The target is a DUF6911 family protein from Burkholderiaceae.

Target sequence: MNMILGGYVLNAEASRTQLHPVVNPDELKLKEYVEIFSSAEGVLAMKVDPEPDFGCVNLTMYSESGCYLLMMSDVIEDGSTNVRTLVDKDKEGGFVTFFGEPFPRRATTTNLNLIFNVFNEFLRGGAVSIDVMP

Starting nanobody, numbered sequentially: QVQLQESGGGLVQAGGSLRLSCAASGSGVRIIIMGWYRQAPGKEREQVAGILNNSVTSYADSVKGRFTISRDNDTVYLQMNSLKPEDTAVYYCAALAVDFGEDFGLTRYWGQGTQVTVSS

Predicted structure:
């Protein structure tokens, strides 16, 4: 079972620069990739390879304008995919836009350290606590 | 891929209530947000309410306290209370799906709309 870190950065004309895929990154390499999104927009993702029959398969972050949306996808027993997100009950309601689509503000964060910690938890254990991503 | 079927629209007097529902069907994608938009004649389509998964809701200011969105799996509902003539519009169900494949794309699907008419 391998963990593959990848994604892309959006350029000024909305073209994509692919991140070089990293198989089983160490903590320092993960920190390096997460830090790209302190100033860049795009997607950072970690996936399990080969995909397991059940359980967590992918952790994906969308980055735009210093705001982050984090989704984890799970395969459940009937073969369908479930998605979990961050939830911040203390934030005000309303919407924020990610790539032209409105998302509830409470499902987003500006805390890049939180993003790193969640990716690191996923890297080390193949799952993330339901307390963090219900 | 995803088909959305609305129901529950109609004619109602001001102060009345209606309940819209929308069922999503299709395969191969994960619907993460369902919601309702509306479009009155001569106006742009506007978001009315959205729900992420089954719990995180958001509303337009013009409907807060009067409308309630809820969701059960791939069926979304909009309970509309204390209706006003300015709520008259075609109401559209919308679903946002995520493709966790190679491009991580977000795709929005639309229903065909249901007319809500509030008479004074």
């Amino acid at each position: 079972m391998n963990m593959i870190l990848g994604g892309y950065v959006l350029n000024a004309e909305a073209s994509r620069t692919q991140l070089h895929p990293v198989v089983n990154p160490d903590e320092l390499k993960l920190k390096e990739y997460v830090e790209i999104f302190s100033s860049a927009e795009g997607v950072l993702a970690m996936k399990v390879d080969p995909e397991p029959d059940f359980g967590c398969v992918n952790l994906t972050m969308y980055s735009e304008s210093g705001c982050y949306l984090l989704m984890m996808s799970d395969v459940i027993e009937d073969g369908s995919t479930n998605v979990r997100t961050l939830v911040d009950k203390d934030k005000e309601g309303g919407f924020v836009t990610f790539f032209g689509e409105p998302f509830p503000r409470r499902a987003t964060t500006t805390n890049l350290n939180l993003i790193f910690n969640v990716f690191n938890e996923f890297l080390r254990g193949g799952a993330v606590s339901i307390d963090v991503m219900p | 891929q995803v088909q959305l079927q609305e129901s529950g629209g109609g004619l109602v007097q001001a102060g009345g209530s209606l309940r819209l529902s929308c069922a999503a069907s299709g395969s191969g994608v994960r619907i993460i947000i369902m919601g309702w938009y509306r479009q009155a004649p001569g106006k742009e389509r506007e978001q009315v309410a959205g729900i992420l998964n089954n719990s995180v809701t958001s509303y337009a200011d013009s409907v807060k306290g009067r409308f309630t969105i809820s969701r059960d799996n791939d069926t979304v509902y909009l309970q509309m209370n204390s209706l006003k003539p300015e709520d008259t519009a075609v109401y559209y169900c919308a679903a946002l799906a995520v493709d966790f494949g190679e491009d991580f794309g977000l795709t929005r699907y639309w229903g065909q709309g249901t007319q809500v008419t509030v008479s004074s």

Every structure and binding effect here is a computed estimate, not a measurement.

Q: Real talk, is S58G/Y59K/D103P/L106F bad news for binding?

A: Yes, predicted binding suffers badly, and no reliable pose emerges. Binder S58 normally hydrogen-bonds to the backbone of target G94, while binder L106 rests against target Y62, E101 and F103. Either contact could be disturbed, but no single edit can be blamed. The starting design remains the template.

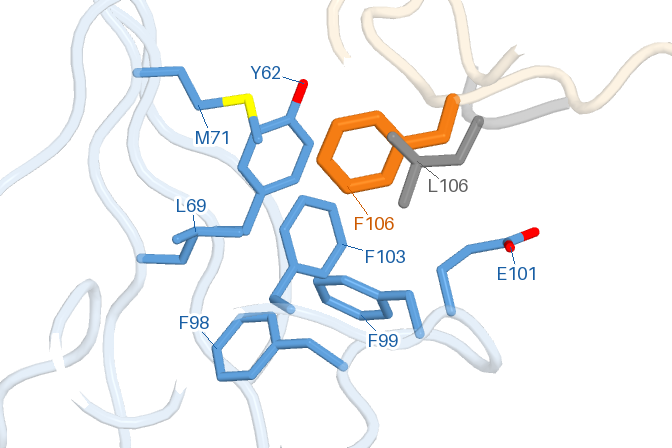
Binder L106F near target Y62, E101 and F103, with the old side chain gray, the new one orange and target residues blue. These views use one predicted model apiece and draw its polar contacts as dashes; the text follows the consensus of the predictions, so the two can differ.

Q: Is binding enhanced by R30K/F100W/L106I/R108K?

A: No, the prediction is essentially unaltered, so the template stays. Binder K30 loses arginine's hydrogen bonds, while W100 gains one to target T60. Binder I106 keeps leucine's partners, and K108 preserves the salt bridge to target E101. Gains and losses may cancel.

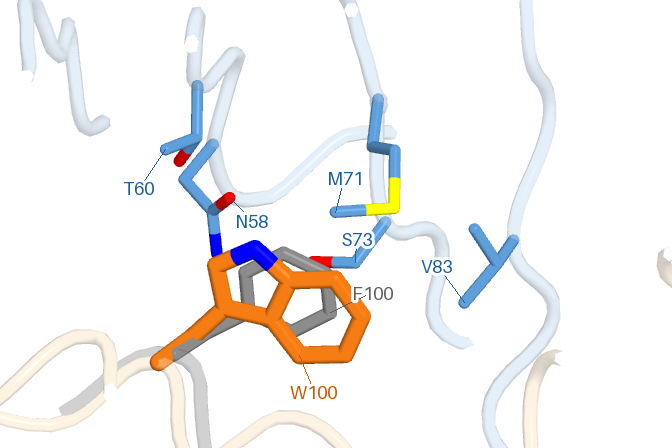
Binder F100W with target T60, M71 and V83.

Q: With F104Y, would the binder hold on more firmly?

A: No, about as firmly as before in the model, and the edit is dropped. Both CDR3 rings lie against target V43, A45 and T60, with a backbone hydrogen bond to target Y62. The added hydroxyl finds no partner.

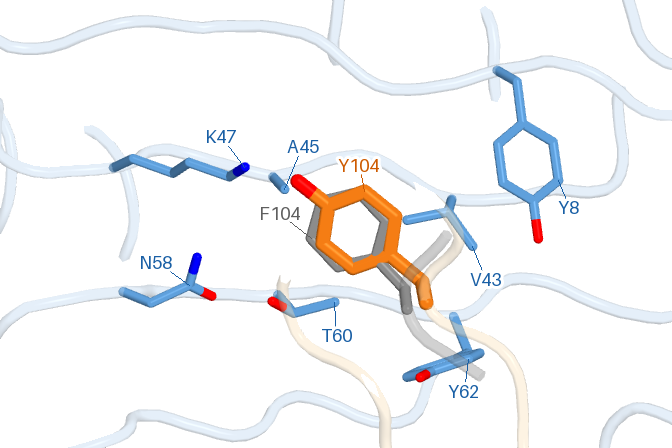
Binder F104Y with target V43, A45, T60 and Y62.

Q: Does G50V/L52Y/F104E/R108N spell trouble?

A: Yes, predicted binding falls sharply, with no trustworthy pose. The set adds bulk to CDR2, puts a charge where binder F104 meets a largely nonpolar patch, and removes the positive partner of target E101. Any of these could hurt, and none is kept.

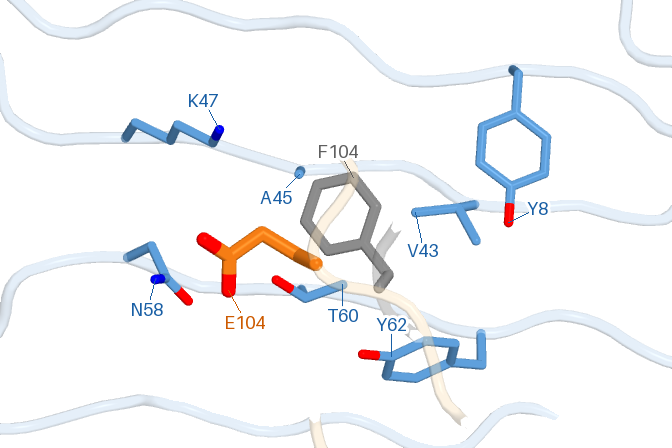
Binder F104E near target V43, A45 and Y62.

Q: Does V56Y enhance binding?

A: No, predicted binding is diminished, and valine stays. In CDR2, it touches target V87 and P104, whereas tyrosine retains only P104. The pose shifts and binder S58 loses its hydrogen bond, suggesting the ring is too bulky here.

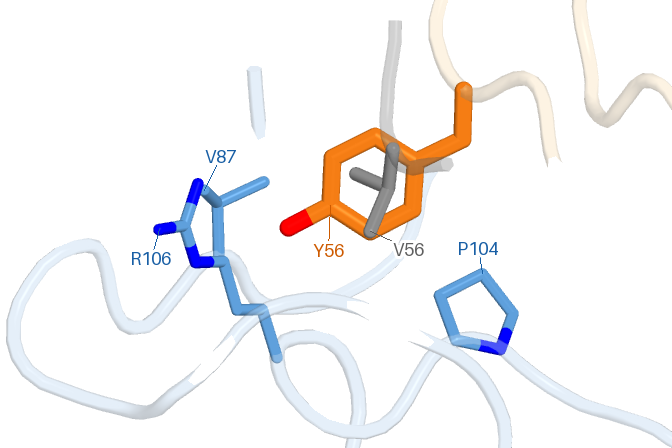
Binder V56Y with target V87 and P104.

Q: Would L52N give a firmer hold?

A: No, the predicted hold is far weaker, and the complex cannot be placed reliably. Binder L52 in CDR2 lies against target T85 and P104. Asparagine is similar in size but polar, so nonpolar contact probably matters here. Leucine stays.

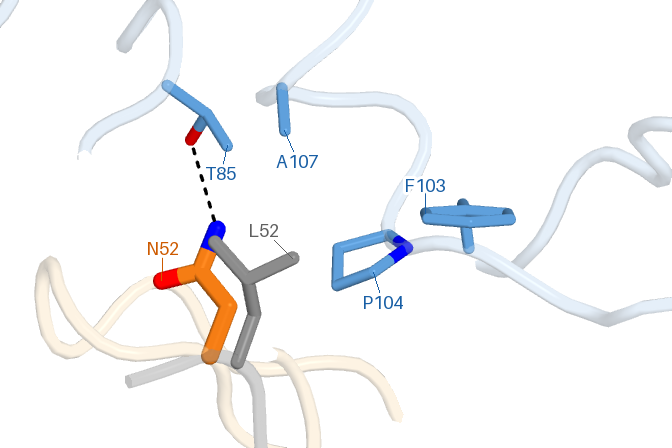
Binder L52N near target T85 and P104.

Q: Is L96Y bad news?

A: Yes, modelled binding suffers, and the edit is dropped. Leucine in CDR3 meets target E101 and F103, but tyrosine meets only E101. Binder I32 also loses target F103, so the larger ring may disturb the packing around it.

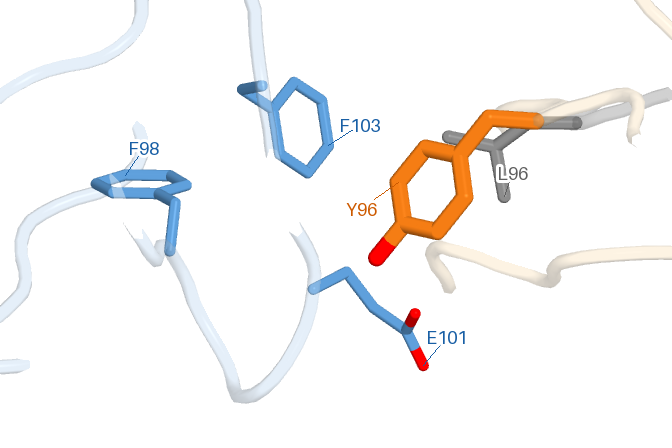
Binder L96Y with target E101 and F103.

Q: Is binding improved by F100L?

A: No, it is predicted to weaken. The CDR3 phenylalanine covers target M71, S73 and V83, while leucine gives these up for target T81. Since tryptophan keeps much of that coverage in step 2, a broad ring seems useful. The template is unchanged.

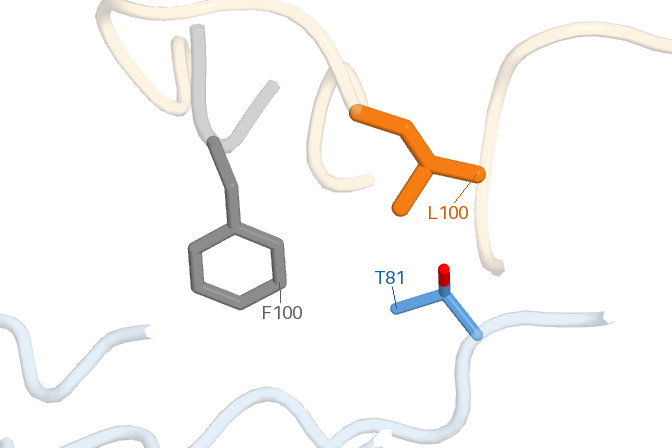
Binder F100L with target T81, the old binder overlaid on the new pose.

Q: With I32L/L52V/S58Y/L96F, would the binder grip more tightly?

A: No, less tightly in the prediction, so the set is discarded. Binder V52 and F96 keep their predecessors' partners, but L32 loses target F103 and Y58 loses target G94, hydrogen bond included. Position 58 may be short of room, though this step cannot isolate that.

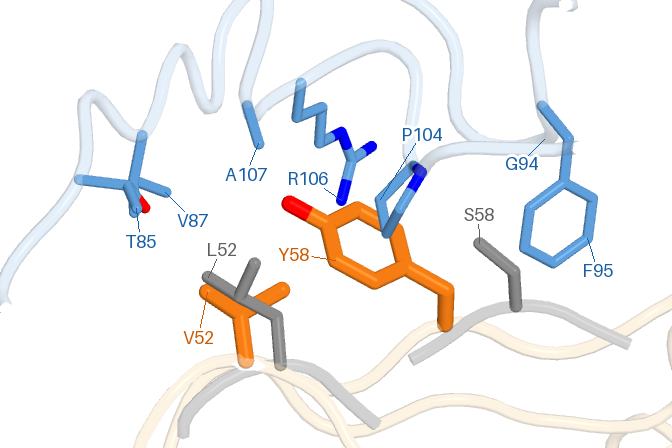
Binder S58Y and L52V with target T85, G94, F95 and P104.

Q: Real talk, does N53D/S58N/L96Y/L106I hurt binding?

A: Yes, severely in the model, which finds no dependable pose. L96Y is already unfavorable alone. Binder N53 also hydrogen-bonds to the backbone of target V83, and aspartate cannot donate as an amide does. The template stays.

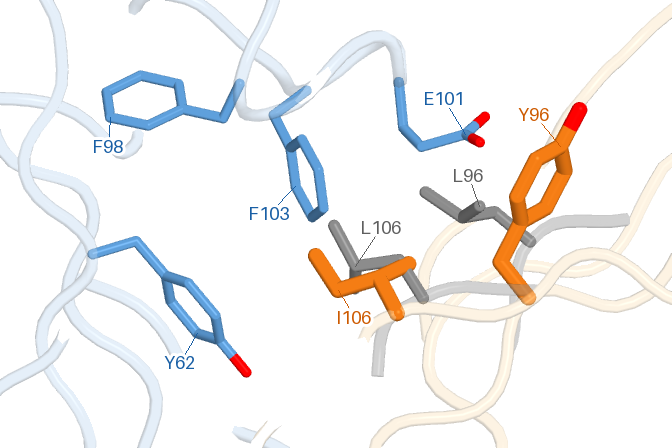
Binder L106I and L96Y near target Y62, E101 and F103.

Q: Is binding enhanced by I32V/L52S/Y59F/F100W?

A: No, predicted binding is greatly diminished, the pose is unresolved, and the set is dropped. L52S is a plausible suspect because, like L52N, it puts a polar group where leucine meets target P104. The other edits may contribute.

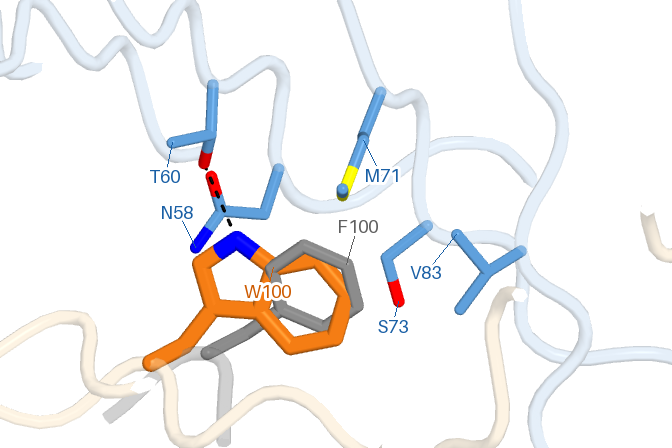
Binder F100W near target T60, M71 and V83.

Q: With I32V alone, would the binder hold on more firmly?

A: Yes, more firmly in the prediction, and this becomes the template. The smaller CDR1 side chain keeps target V83 but loses M71 and F103, while binder V56 picks up target R106. These contacts do not readily explain the gain, but an edit from an unfavorable set can evidently help alone.

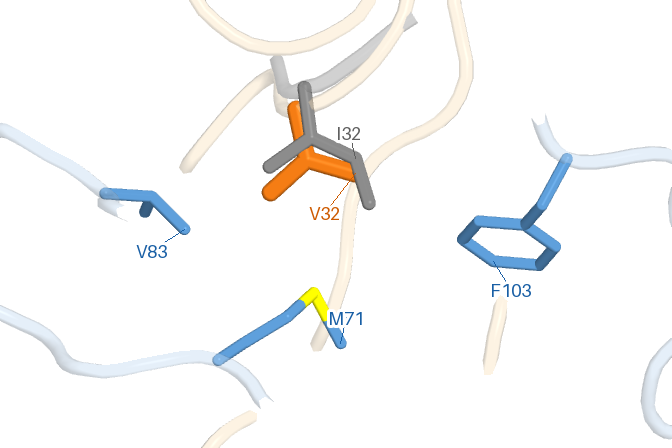
Binder I32V with target M71, V83 and F103.

Q: Is R108H bad news for binding?

A: Yes, the predicted loss is large, and arginine stays. At the end of CDR3, mostly uncharged histidine replaces the salt bridge to target E101 with a hydrogen bond. Binder F100 also loses target T60 and M71, so the disruption appears to spread along the loop.

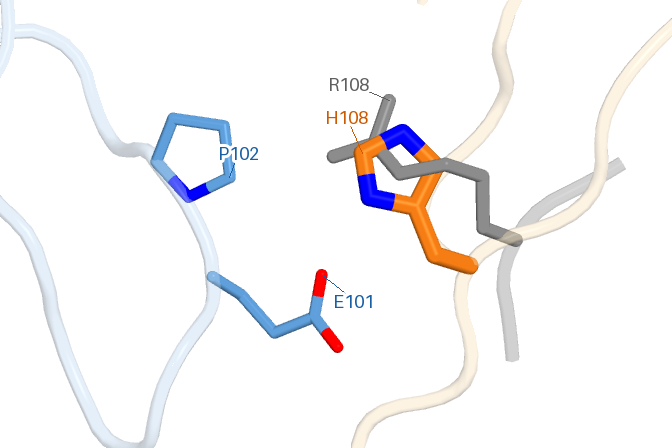
Binder R108H with target E101 and P102.

Q: Does R108S enhance binding?

A: No, computed binding is diminished, so the template stands. Serine hydrogen-bonds to target E101 but loses both the packing and the salt bridge. With lysine tolerated in step 2, a long, positive side chain appears to suit this site.

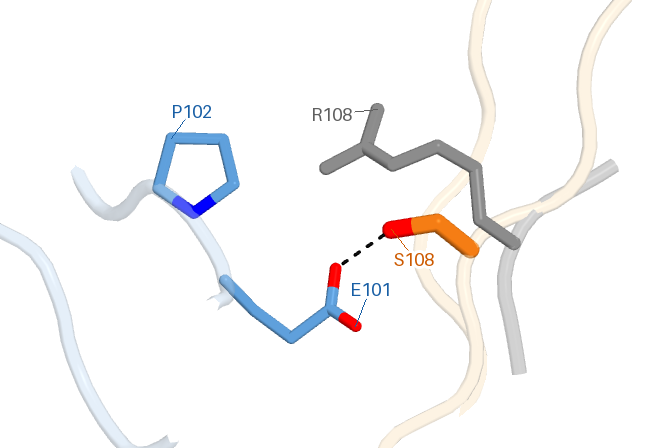
Binder R108S with target E101 and P102.

Q: Would N53K give a firmer hold?

A: Yes, a far firmer one in the model, making this the template. The CDR2 lysine still leans on target V83, but its hydrogen bond moves from that residue's backbone to T81's. Binder N54 gains hydrogen bonds to target T85 and the backbone of P134. Although binder L52 loses target T85, lysine's reach seems to let the loop settle more favorably.

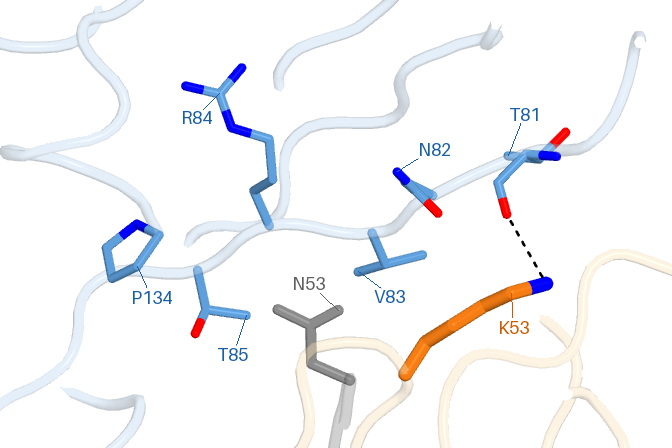
Binder N53K with target T81, V83, T85 and P134.

Q: Does V29D/I33L/S58A/G105D spell trouble?

A: No, good news: predicted binding rises, and all the edits are kept. Binder D105 forms a salt bridge to target R16 where glycine had no steady contact, and L33 adds target F103 alongside P104. Binder A58 keeps serine's packing on target G94, F95 and P104, while D29 only grazes target T81. The salt bridge and added packing plausibly help, but the credit cannot be divided.

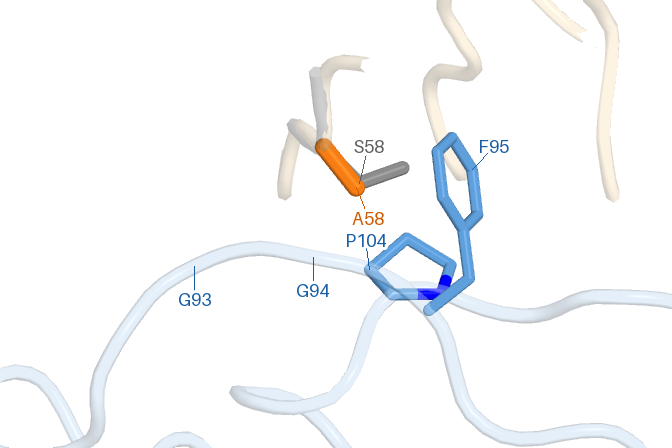
Binder S58A with target G94, F95 and P104.

The best design overall carries V29D/I32V/I33L/N53K/S58A/G105D. It is predicted to bind far better than the start, with a confidently modelled interface.

Final sequence: QVQLQESGGGLVQAGGSLRLSCAASGSGDRIVLMGWYRQAPGKEREQVAGILKNSVTAYADSVKGRFTISRDNDTVYLQMNSLKPEDTAVYYCAALAVDFGEDFDLTRYWGQGTQVTVSS

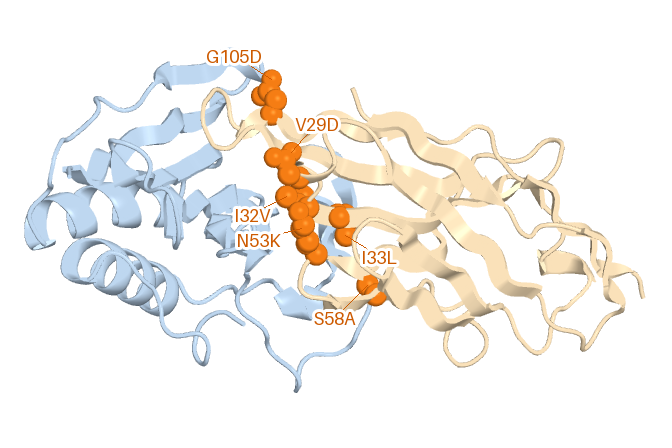
The final complex, with the target pale blue, the binder pale orange and side chains that differ from the start as orange spheres.

The predictions favor nonpolar cover over the target's exposed strands. Binder L33, L52, L96 and L106 surround target F103, while compact V32 meets target M71 and V83. Small side chains at binder 56 and 58 fit beside target P104. Aromatic rings suit binder 100, over target M71 and S73, and binder 104, over target V43, A45 and Y62.

Around that core, the predictions favor lysine at binder 53 reaching the backbone of target T81, with binder N54 hydrogen-bonding nearby, and a long, positive residue at binder 108 facing target E101. Aspartate at binder 105 complements target R16, though it is never tested alone. They disfavor polar replacements at binder 52, tyrosine at 56 or 96, leucine in place of the ring at 100, and losing the charge at 108.